# Side-chain swaps in a minibinder against NusG

The target is the transcription termination/antitermination protein NusG from *Ensifer adhaerens*.

Target sequence: MMQHRGMKGQPIATQAKDGFRDRMRRITQASLKAATMKVTEMHPDSARWYCLHVKKGREFDVENTLAAANVEAYMPREKDSYIRRGKKIDVVQPAVPGYLLVRLVPSPEAFLGLRHQNHVVDFVGGTGGYHVVKDVHVAVFKALFGDGNAPRVATDKTIGQGTEADIVFGPFTGFRCVVTAVKWCREARASVRIDVQGRSFDIERMPLAHLKKL

Starting binder sequence: QINLRTKIRKAARKIFFYIIFHDSGGGGDDDDDEDEREFLRNLSDSSLEDLFRELRRLIRELAAAEQ

Structure prediction before any mutation:
Amino acid sequence: MMQHRGMKGQPIATQAKDGFRDRMRRITQASLKAATMKVTEMHPDSARWYCLHVKKGREFDVENTLAAANVEAYMPREKDSYIRRGKKIDVVQPAVPGYLLVRLVPSPEAFLGLRHQNHVVDFVGGTGGYHVVKDVHVAVFKALFGDGNAPRVATDKTIGQGTEADIVFGPFTGFRCVVTAVKWCREARASVRIDVQGRSFDIERMPLAHLKKL
Amino acid sequence: QINLRTKIRKAARKIFFYIIFHDSGGGGDDDDDEDEREFLRNLSDSSLEDLFRELRRLIRELAAAEQ
């Protein structure tokens, strides 16, 4: 017989469930409650970015834990390709091994909750307090490495031949370009021309989603 | 070129470490290898403007090599 208690009580339905994984998820979410986006959205002027030192090789595990607990984080990453046995293999890896950024409202509870997570070593900083990463610098990192969710599908249908745009994702971030051609499909690509110090460079198959129209 | 792409990644990483650690007076303390220790030591001798200038130089060099 399954029974349910009201919103003020503990759920009874969990007695038949796999208790260990559900209990660990609940413990993790409770430990991170002070660091969640719910708190940062209530106090946006108090929210700050911090750098978290994590075990190398565990960056994705920590990022997933934070995402599951609704903690705002940014883990710089890079995509690379190599040929193995005639096949192109794409890999995604941390661009800065051992580090990721979190946005939270500073409090003893928020810091303690994050420090207690698996694979977390500590926050960067120390005796004088944890180092606060300025919002402008987080924007620089997202421009340099992408925002971890770099768009693949362009939403701006007004970009075409002759459009002047800024490149806002990928290794050419920060350059201004002129679009010379667009191949429309779901993951549209553009040929662009970058002028640097009086010289022109053509880049083909630039993801259109990486451009921001002026 | 694969070597240019690796240099670009390392240059972007230097900018990250400069911003994160330069004002705090320390580098990363994870001892993975000797190359990382040398990298962090060189970082303390650079300016942020120099790091961006090198990154832009490498990006231009890659663009020229891929023509």
């Amino acid at each position: 017989m399954m029974q349910h208690r009201g919103m003020k009580g503990q759920p009874i339905a969990t007695q038949a469930k796999d208790g260990f994984r559900d209990r660990m998820r609940r413990i993790t979410q409770a430990s991170l409650k002070a660091a969640t986006m719910k708190v940062t959205e209530m106090h946006p002027d108090s929210a700050r970015w911090y750098c978290l030192h994590v075990k190398k090789g565990r960056e994705f595990d920590v990022e997933n834990t934070l995402a599951a607990a609704n903690v705002e984080a940014y883990m710089p990453r890079e995509k690379d390709s190599y040929i193995r046995r005639g096949k192109k293999i794409d890999v995604v890896q941390p661009a800065v091994p051992g580090y990721l950024l979190v946005r939270l409202v500073p409090s003893p509870e928020a810091f303690l909750g994050l420090r207690h997570q698996n694979h977390v070593v500590d926050f960067v900083g120390g005796t004088g307090g944890y180092h606060v990463v300025k919002d402008v610098h987080v924007a620089v990192f997202k421009a340099l490495f992408g925002d971890g969710n770099a768009p693949r599908v362009a939403t701006d249908k007004t970009i075409g031949q002759g459009t002047e745009a800024d490149i806002v994702f990928g290794p050419f971030t920060g350059f201004r370009c002129v679009v010379t051609a667009v191949k429309w499909c779901r993951e549209a690509r553009a040929s662009v021309r970058i002028d640097v110090q009086g010289r022109s460079f053509d880049i083909e198959r630039m993801p259109l989603a990486h451009l921001k129209k002026l | 070129q694969i070597n240019l792409r690796t240099k670009i990644r390392k240059a972007a990483r230097k900018i990250f470490f400069y911003i994160i650690f330069h004002d705090s007076g320390g580098g990363g303390d994870d001892d993975d290898d000797e190359d990382e220790r040398e990298f962090l030591r060189n970082l303390s001798d650079s300016s942020l403007e120099d790091l961006f200038r090198e990154l832009r130089r490498l990006i231009r060099e890659l663009a020229a090599a891929e023509q």

All structures and outcomes here come from computation, and none is measured.

## 1. R9→N/F16→Y/D32→E/A63→I

In the starting binder, the first parent, R9 forms salt bridges with target E78 and D80, and F16 nestles among target V96, Y99, L101, F141 and F145. Binder D32 and A63 make no lasting contact. What does R9→N/F16→Y/D32→E/A63→I do to binding?

Predicted binding suffers greatly, and the parent stays. The design cannot be placed reliably on the target. Losing the salt bridges and pushing a hydroxyl into a hydrophobic pocket are both plausible causes.

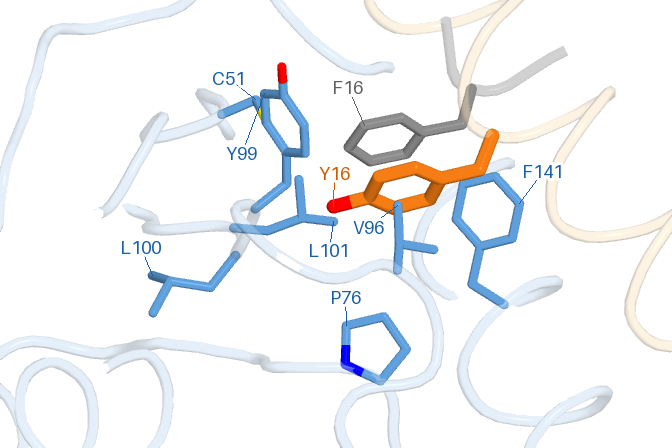
F16→Y is shown with the old side chain in gray, the new one in orange, and target residues including V96, Y99, L101 and F141 in blue. These views use one predicted model apiece and draw its polar contacts as dashes; some don't hold up in repeat predictions, and the text doesn't count them.

## 2. R53→A/I59→E

On binder helix 3, R53 has no stable partner and I59 rests against target P171. Does R53→A/I59→E help or harm the complex?

It is predicted to help, and this design becomes the parent. E59 only grazes target P171, and the binder shifts position. The contacts do not explain the gain, and neither swap can be credited alone.

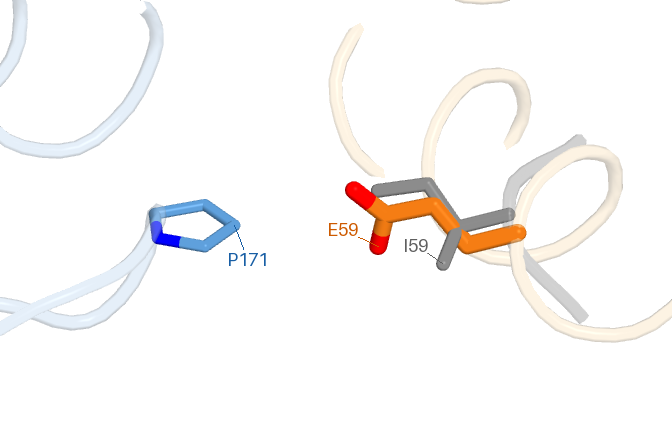
I59→E is shown near target P171, with the old binder overlaid on the new pose.

## 3. F52→H/L55→A

Also on helix 3, F52 leans on target V140, while L55 brushes target L144 and P171. Which way does F52→H/L55→A push binding?

Downward, in the prediction, so the parent is kept. H52 scarcely reaches target V140, and A55 holds no contact. Smaller or more polar side chains probably cover this hydrophobic edge less well.

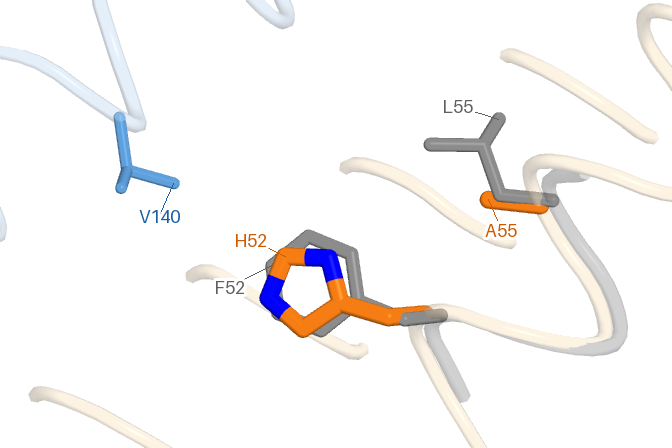
F52→H/L55→A is shown with target V140, the old binder overlaid on the new pose.

## 4. I15→K/D23→L/L55→S/R56→Q

Binder I15, on helix 1, lies against target L144, and binder R56 against target F172. Loop residue D23 skims target H131 and H137, as L55 does target L144 and P171. How does I15→K/D23→L/L55→S/R56→Q affect binding?

Computed binding is far poorer, and the swaps are dropped. No dependable bound structure emerges. Polar side chains at binder positions 15 and 55 may spoil the hydrophobic patch facing target L144.

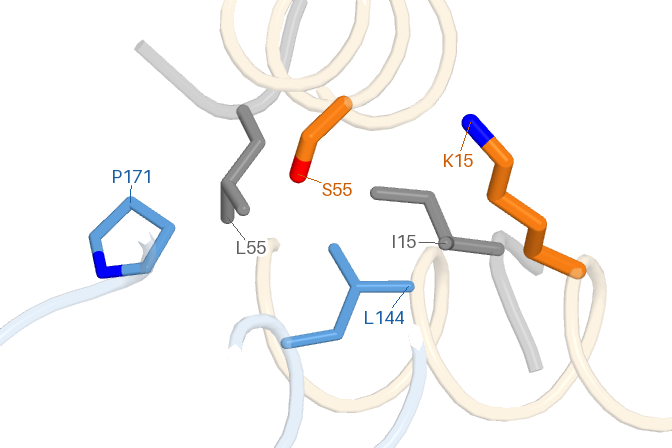
I15→K/L55→S is shown with target L144 and P171.

## 5. D23→E/A63→L

The binder's D23 lightly touches target H131 and H137, and its A63, on helix 3, just reaches target R205. Is D23→E/A63→L helpful or harmful?

Neither: the prediction is roughly neutral, and the parent stays. E23 grazes target H137 and L63 grazes target R205. Both positions seem too peripheral for these longer side chains to matter.

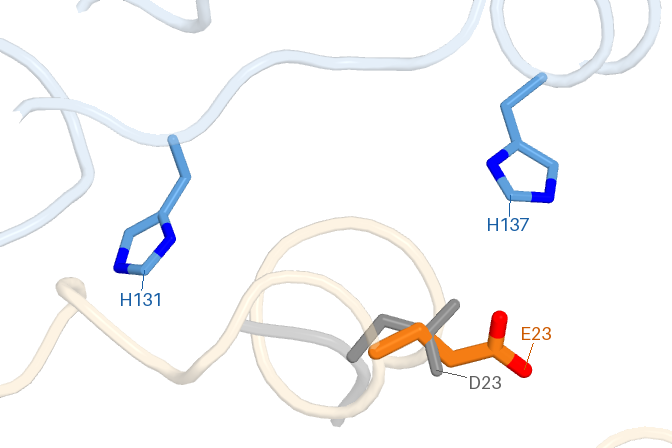
D23→E is shown with target H131 and H137.

## 6. R9→E/F16→Y/F52→A/R56→V

Binder R9 pairs with target E78, and F16 fills the pocket between target V96 and F141. On helix 3, F52 meets target V140 and R56 meets target F172. Where does R9→E/F16→Y/F52→A/R56→V send binding?

Predicted binding falls steeply, and the parent is retained. The binder shifts: E9 has no partner, Y16 moves toward target V140, L144 and T173, and helix 3 meets target F201. Repulsion from target E78 and a poor fit for the tyrosine hydroxyl could each displace helix 1.

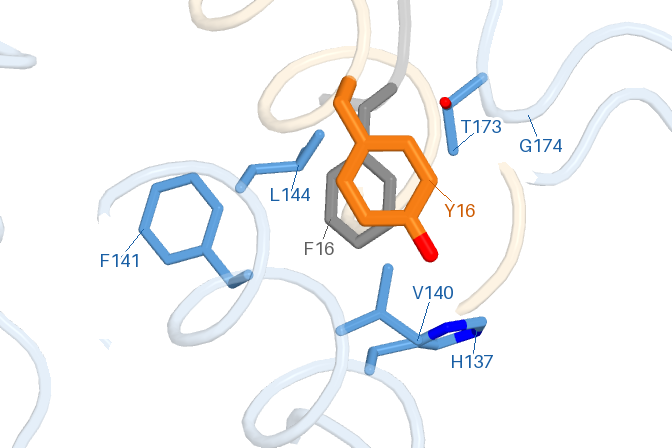
F16→Y is shown with target V140, F141, L144 and T173, the old binder overlaid on the new pose.

## 7. F16→M/G28→A

The ring of binder F16 sits among target V96, Y99, L101, F141 and F145, while loop residue G28 brushes target T127. What is the effect of F16→M/G28→A?

It is strongly unfavourable to modelled binding and is not kept. The design has no trustworthy placement. Methionine is hydrophobic, so the pocket may specifically need a flat, rigid ring, although losing the flexible loop glycine could also contribute.

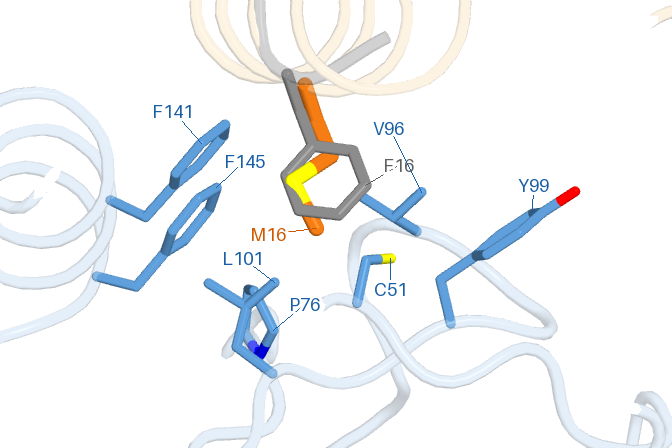
F16→M is shown among target V96, Y99, L101, F141 and F145.

## 8. F52→Y/R56→V

In the parent, F52 rests on target V140 and R56 on target F172. Does the complex gain or lose from F52→Y/R56→V?

It is predicted to fare about the same, so the parent stands. Y52 now meets target F172, F175 and V196, V56 stays against target F172, and binder D50 forms a salt bridge with target R199. Helix 3 apparently can trade partners without net benefit.

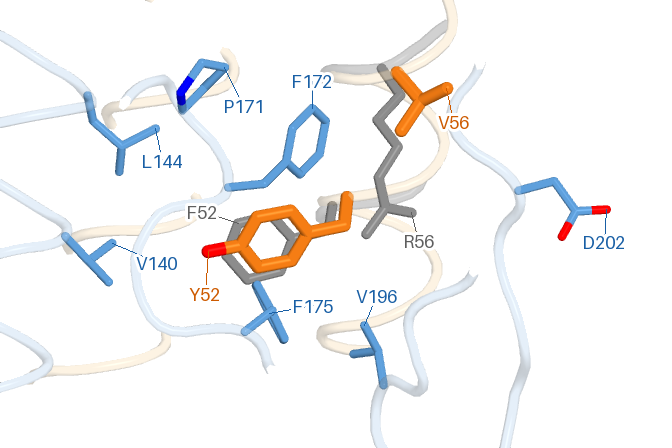
F52→Y/R56→V is shown with target V140, F172, F175 and V196.

## 9. I15→V/R60→H

Binder I15 presses against target L144, while R60 on helix 3 has no regular partner. In which direction does I15→V/R60→H move binding?

Expected binding goes down, and the swaps are discarded. V15 still meets target L144 and H60 remains unengaged, so the contacts offer no clear explanation. Valine, one carbon smaller, may fit less snugly.

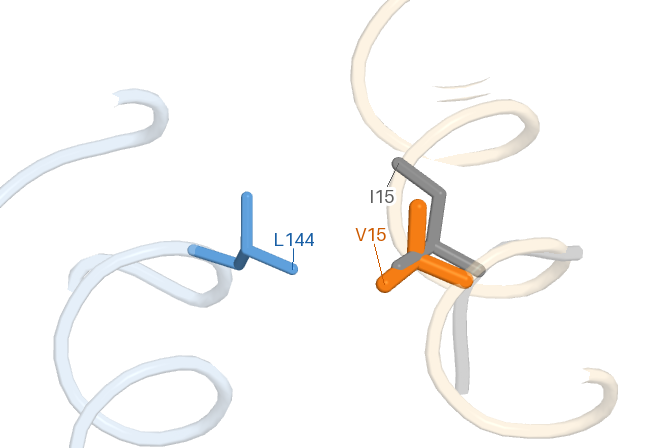
I15→V is shown beside target L144.

## 10. R13→E/F16→H/F52→Y/E59→S

Binder R13 forms a salt bridge with target E78 and a hydrogen bond to the backbone of target A95. Binder F16 occupies its pocket, F52 touches target V140, and E59 skims target P171. What happens to binding with R13→E/F16→H/F52→Y/E59→S?

It suffers badly in the prediction, leaving the parent in place. No reliable complex is found. Glutamate at position 13 would probably repel target E78, and histidine is likely too polar for the pocket.

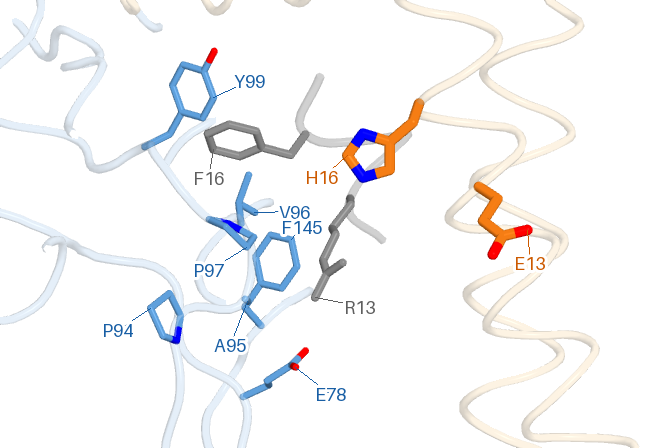
R13→E/F16→H is shown with target E78, A95, V96 and F145, the variant overlaid on the parent's pose.

## 11. R13→S/I20→V

On helix 1, R13 engages target E78 and the target's A95 backbone, while I20 tucks among target C51, V124, V133 and F141. Is R13→S/I20→V good or bad for the complex?

It is predicted to be very harmful and is set aside. S13 makes only glancing contacts, V20 loses target V133 and F141, and binder R9 loses its salt bridge to target E78. Both replacements seem too short to reach all the old partners.

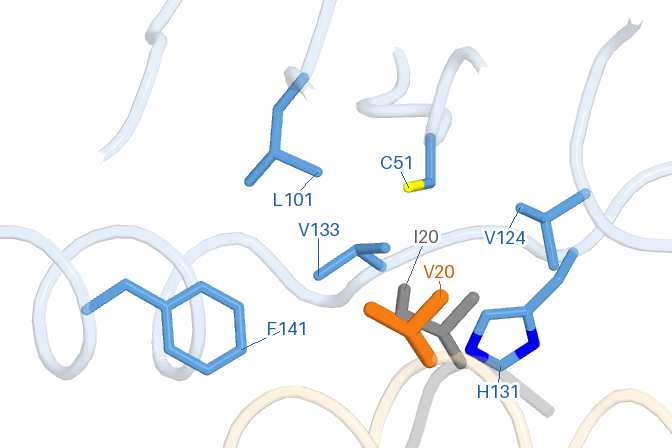
I20→V is shown with target C51, V124, V133 and F141.

## 12. A12→K/S24→H

Binder A12, on helix 1, touches target F145, and S24, in the following loop, touches target H131. Which way does A12→K/S24→H take binding?

Upward, by the computation, and this design is the new parent. K12 lies along target L144 and F145 and hydrogen-bonds to that leucine's backbone. H24 keeps the contact with target H131 and adds a hydrogen bond. Longer side chains that combine surface contact with a polar bond probably help, though their separate shares are unknown.

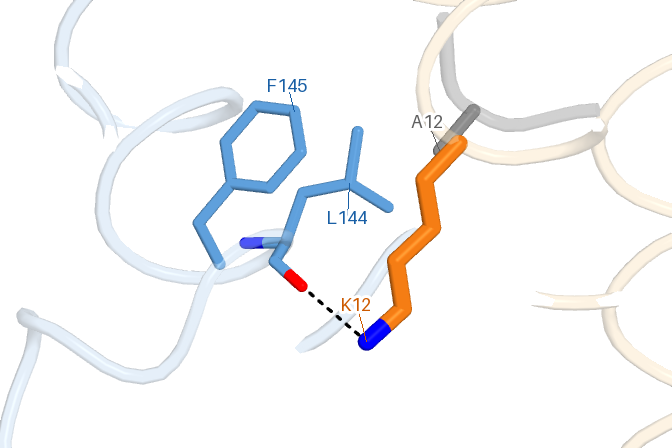
A12→K is shown with target L144 and F145.

## 13. D35→E/R60→A

Neither D35 on binder helix 2 nor R60 on helix 3 consistently touches the target. How does binding respond to D35→E/R60→A?

Predicted binding is essentially unaltered, and the parent is kept. E35 and A60 are just as unengaged, which probably explains the indifference.

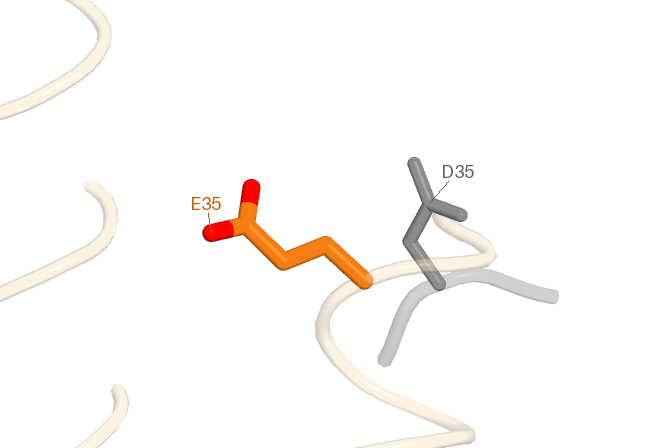
D35→E is shown, with no target residue near enough to draw.

## 14. R13→F/F17→P/F21→L/D32→P

Binder R13 bonds to the target's A95 backbone and touches its P97. Along helix 1, F17 covers target V96 and Y99, and F21 covers target Y99 and V124. Loop residue D32 is unpaired. Does R13→F/F17→P/F21→L/D32→P help or hurt?

It hurts modelled binding severely and is dropped. The binder cannot be positioned with any certainty. Proline likely disrupts the main binding helix, while the swaps at 13 and 21 remove a hydrogen-bond donor and an aromatic ring.

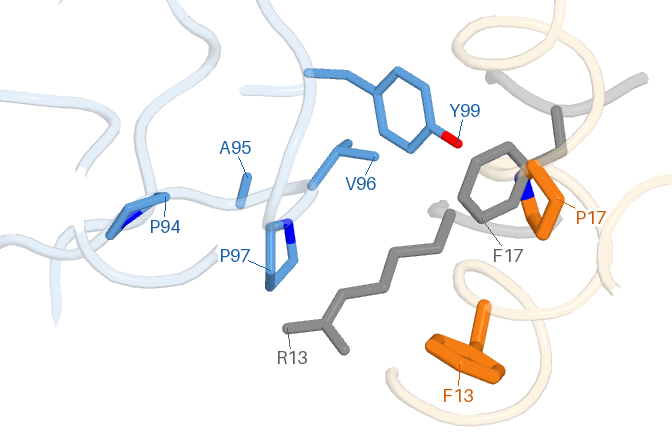
R13→F/F17→P is shown with target A95, V96, P97 and Y99, the variant overlaid on the parent's pose.

## 15. H22→K/E36→D/E54→D/R60→A

Binder H22 on helix 1, E36 on helix 2, and E54 and R60 on helix 3 all lack stable target contacts. Where does H22→K/E36→D/E54→D/R60→A push binding?

Predicted binding rises, and this design becomes the parent. None of the new side chains engages the target, but the binder shifts. Its D32 gains a salt bridge with target K56, F16 gains contact with target L101, and R13 trades target A95 and P97 for V96. The benefit appears indirect and cannot be traced to one swap.

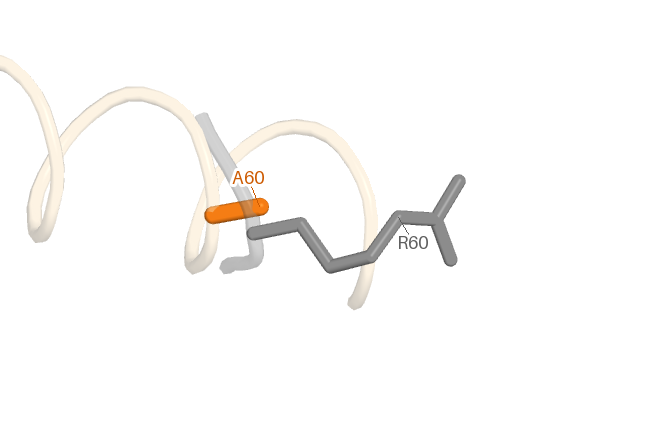
R60→A is shown, with no target residue near enough to draw.

## 16. K12→F/R13→P/F16→H/F21→V

Binder K12 now pairs with target E78 as well as holding target L144 and F145. Binder R13 touches target V96, F16 fills its pocket, and F21 meets target Y99 and V124. What does K12→F/R13→P/F16→H/F21→V do to binding?

Computed binding deteriorates sharply, and the parent stays. No credible bound arrangement appears. A proline within helix 1, a polar ring in the pocket and the loss of lysine's bonds could all contribute.

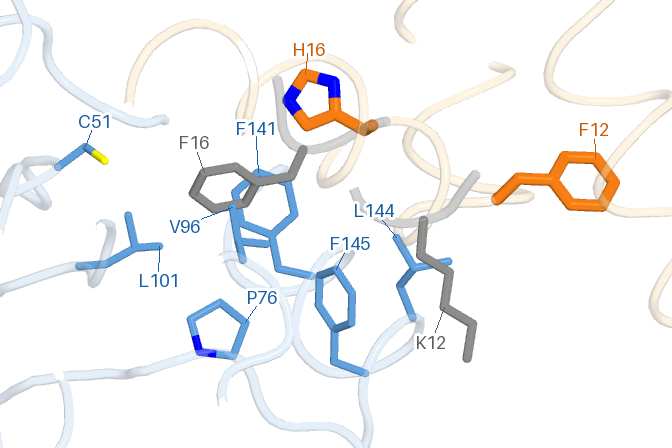
K12→F/F16→H is shown with target V96, L101, F141, L144 and F145, the variant overlaid on the parent's pose.

## 17. K12→P/F17→Y/D29→R/F52→L

Binder K12 engages target E78, L144 and F145, and F17 lies on target V96 and Y99. Loop residue D29 hydrogen-bonds to target H53, and F52 grazes target V140 and L144. Is K12→P/F17→Y/D29→R/F52→L harmful or helpful?

Very harmful, in the prediction, so it is not kept. In a shifted pose, P12 retains only target F145, Y17 and R29 disengage, and L52 rests on target V140. Binder H24 and D32 also lose their partners. Proline may distort helix 1, and arginine may suit the surface near target H53 and K56 poorly.

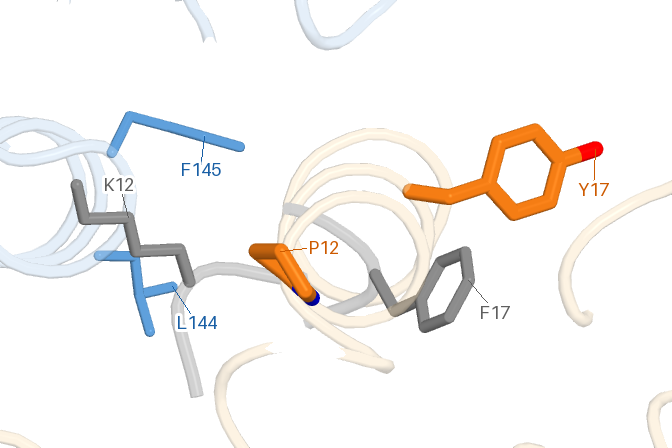
K12→P/F17→Y is shown with target L144 and F145, the old binder overlaid on the new pose.

## 18. I20→V/G26→Y

Binder I20 sits among target C51, V124, V133 and F141, while loop residue G26 has no lasting contact. In which direction does I20→V/G26→Y move binding?

Expected binding moves downward, and the parent remains. V20 bonds through its backbone to target H131 but, as in design 11, loses target V133, suggesting that valine underfills this site. The binder also shifts: its R9 loses target D80, and its D36 replaces D32 as the partner of target K56. The loop swap may share the blame.

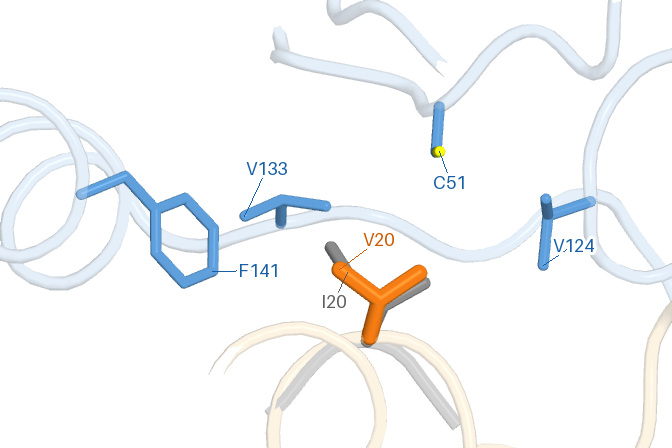
I20→V is shown with target C51, V124, V133 and F141, the old binder overlaid on the new pose.

## What does this target want from a binder?

Design 15 is the best overall, with far better predicted binding than the start. It carries R53→A/I59→E, A12→K/S24→H and H22→K/E36→D/E54→D/R60→A.

Final sequence: QINLRTKIRKAKRKIFFYIIFKDHGGGGDDDDDEDDREFLRNLSDSSLEDLFADLRRLEAELAAAEQ

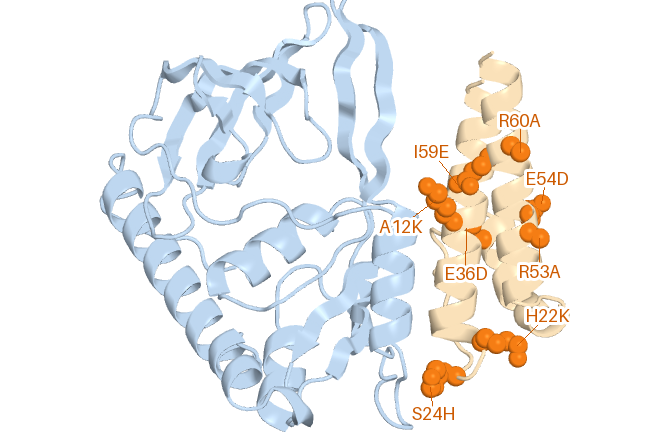
The whole final complex is shown with the target in pale blue, the binder in pale orange, and side chains that differ from the start as orange spheres.

The predictions favour an unbroken helix 1 with a hydrophobic face, although every swap comes in a group, so single-position preferences are inferences. At the centre, binder F16 fills the pocket lined by target C51, V96, Y99, L101, F141 and F145, and every design that replaces it fares far worse. Aromatic rings at binder positions 17 and 21 flank target Y99. Isoleucines at 15, 19 and 20 cover target L144, F141 and V133.

Around that face, the predictions favour polar side chains with matching partners. Binder R9 and K12 supply positive charge for target D80 and E78, and binder H24 hydrogen-bonds to target H131. The acidic loop residues D29 and D32 meet target H53 and K56. Arginine also appears worth keeping at binder position 13.

They disfavour designs with proline in helix 1, acids at 9 or 13, tyrosine, histidine or methionine at 16, lysine at 15, or valine at 15 or 20. Helix 3 and positions away from the target leave more room for change, though stripping hydrophobic bulk from 52 and 55 together is predicted to weaken binding.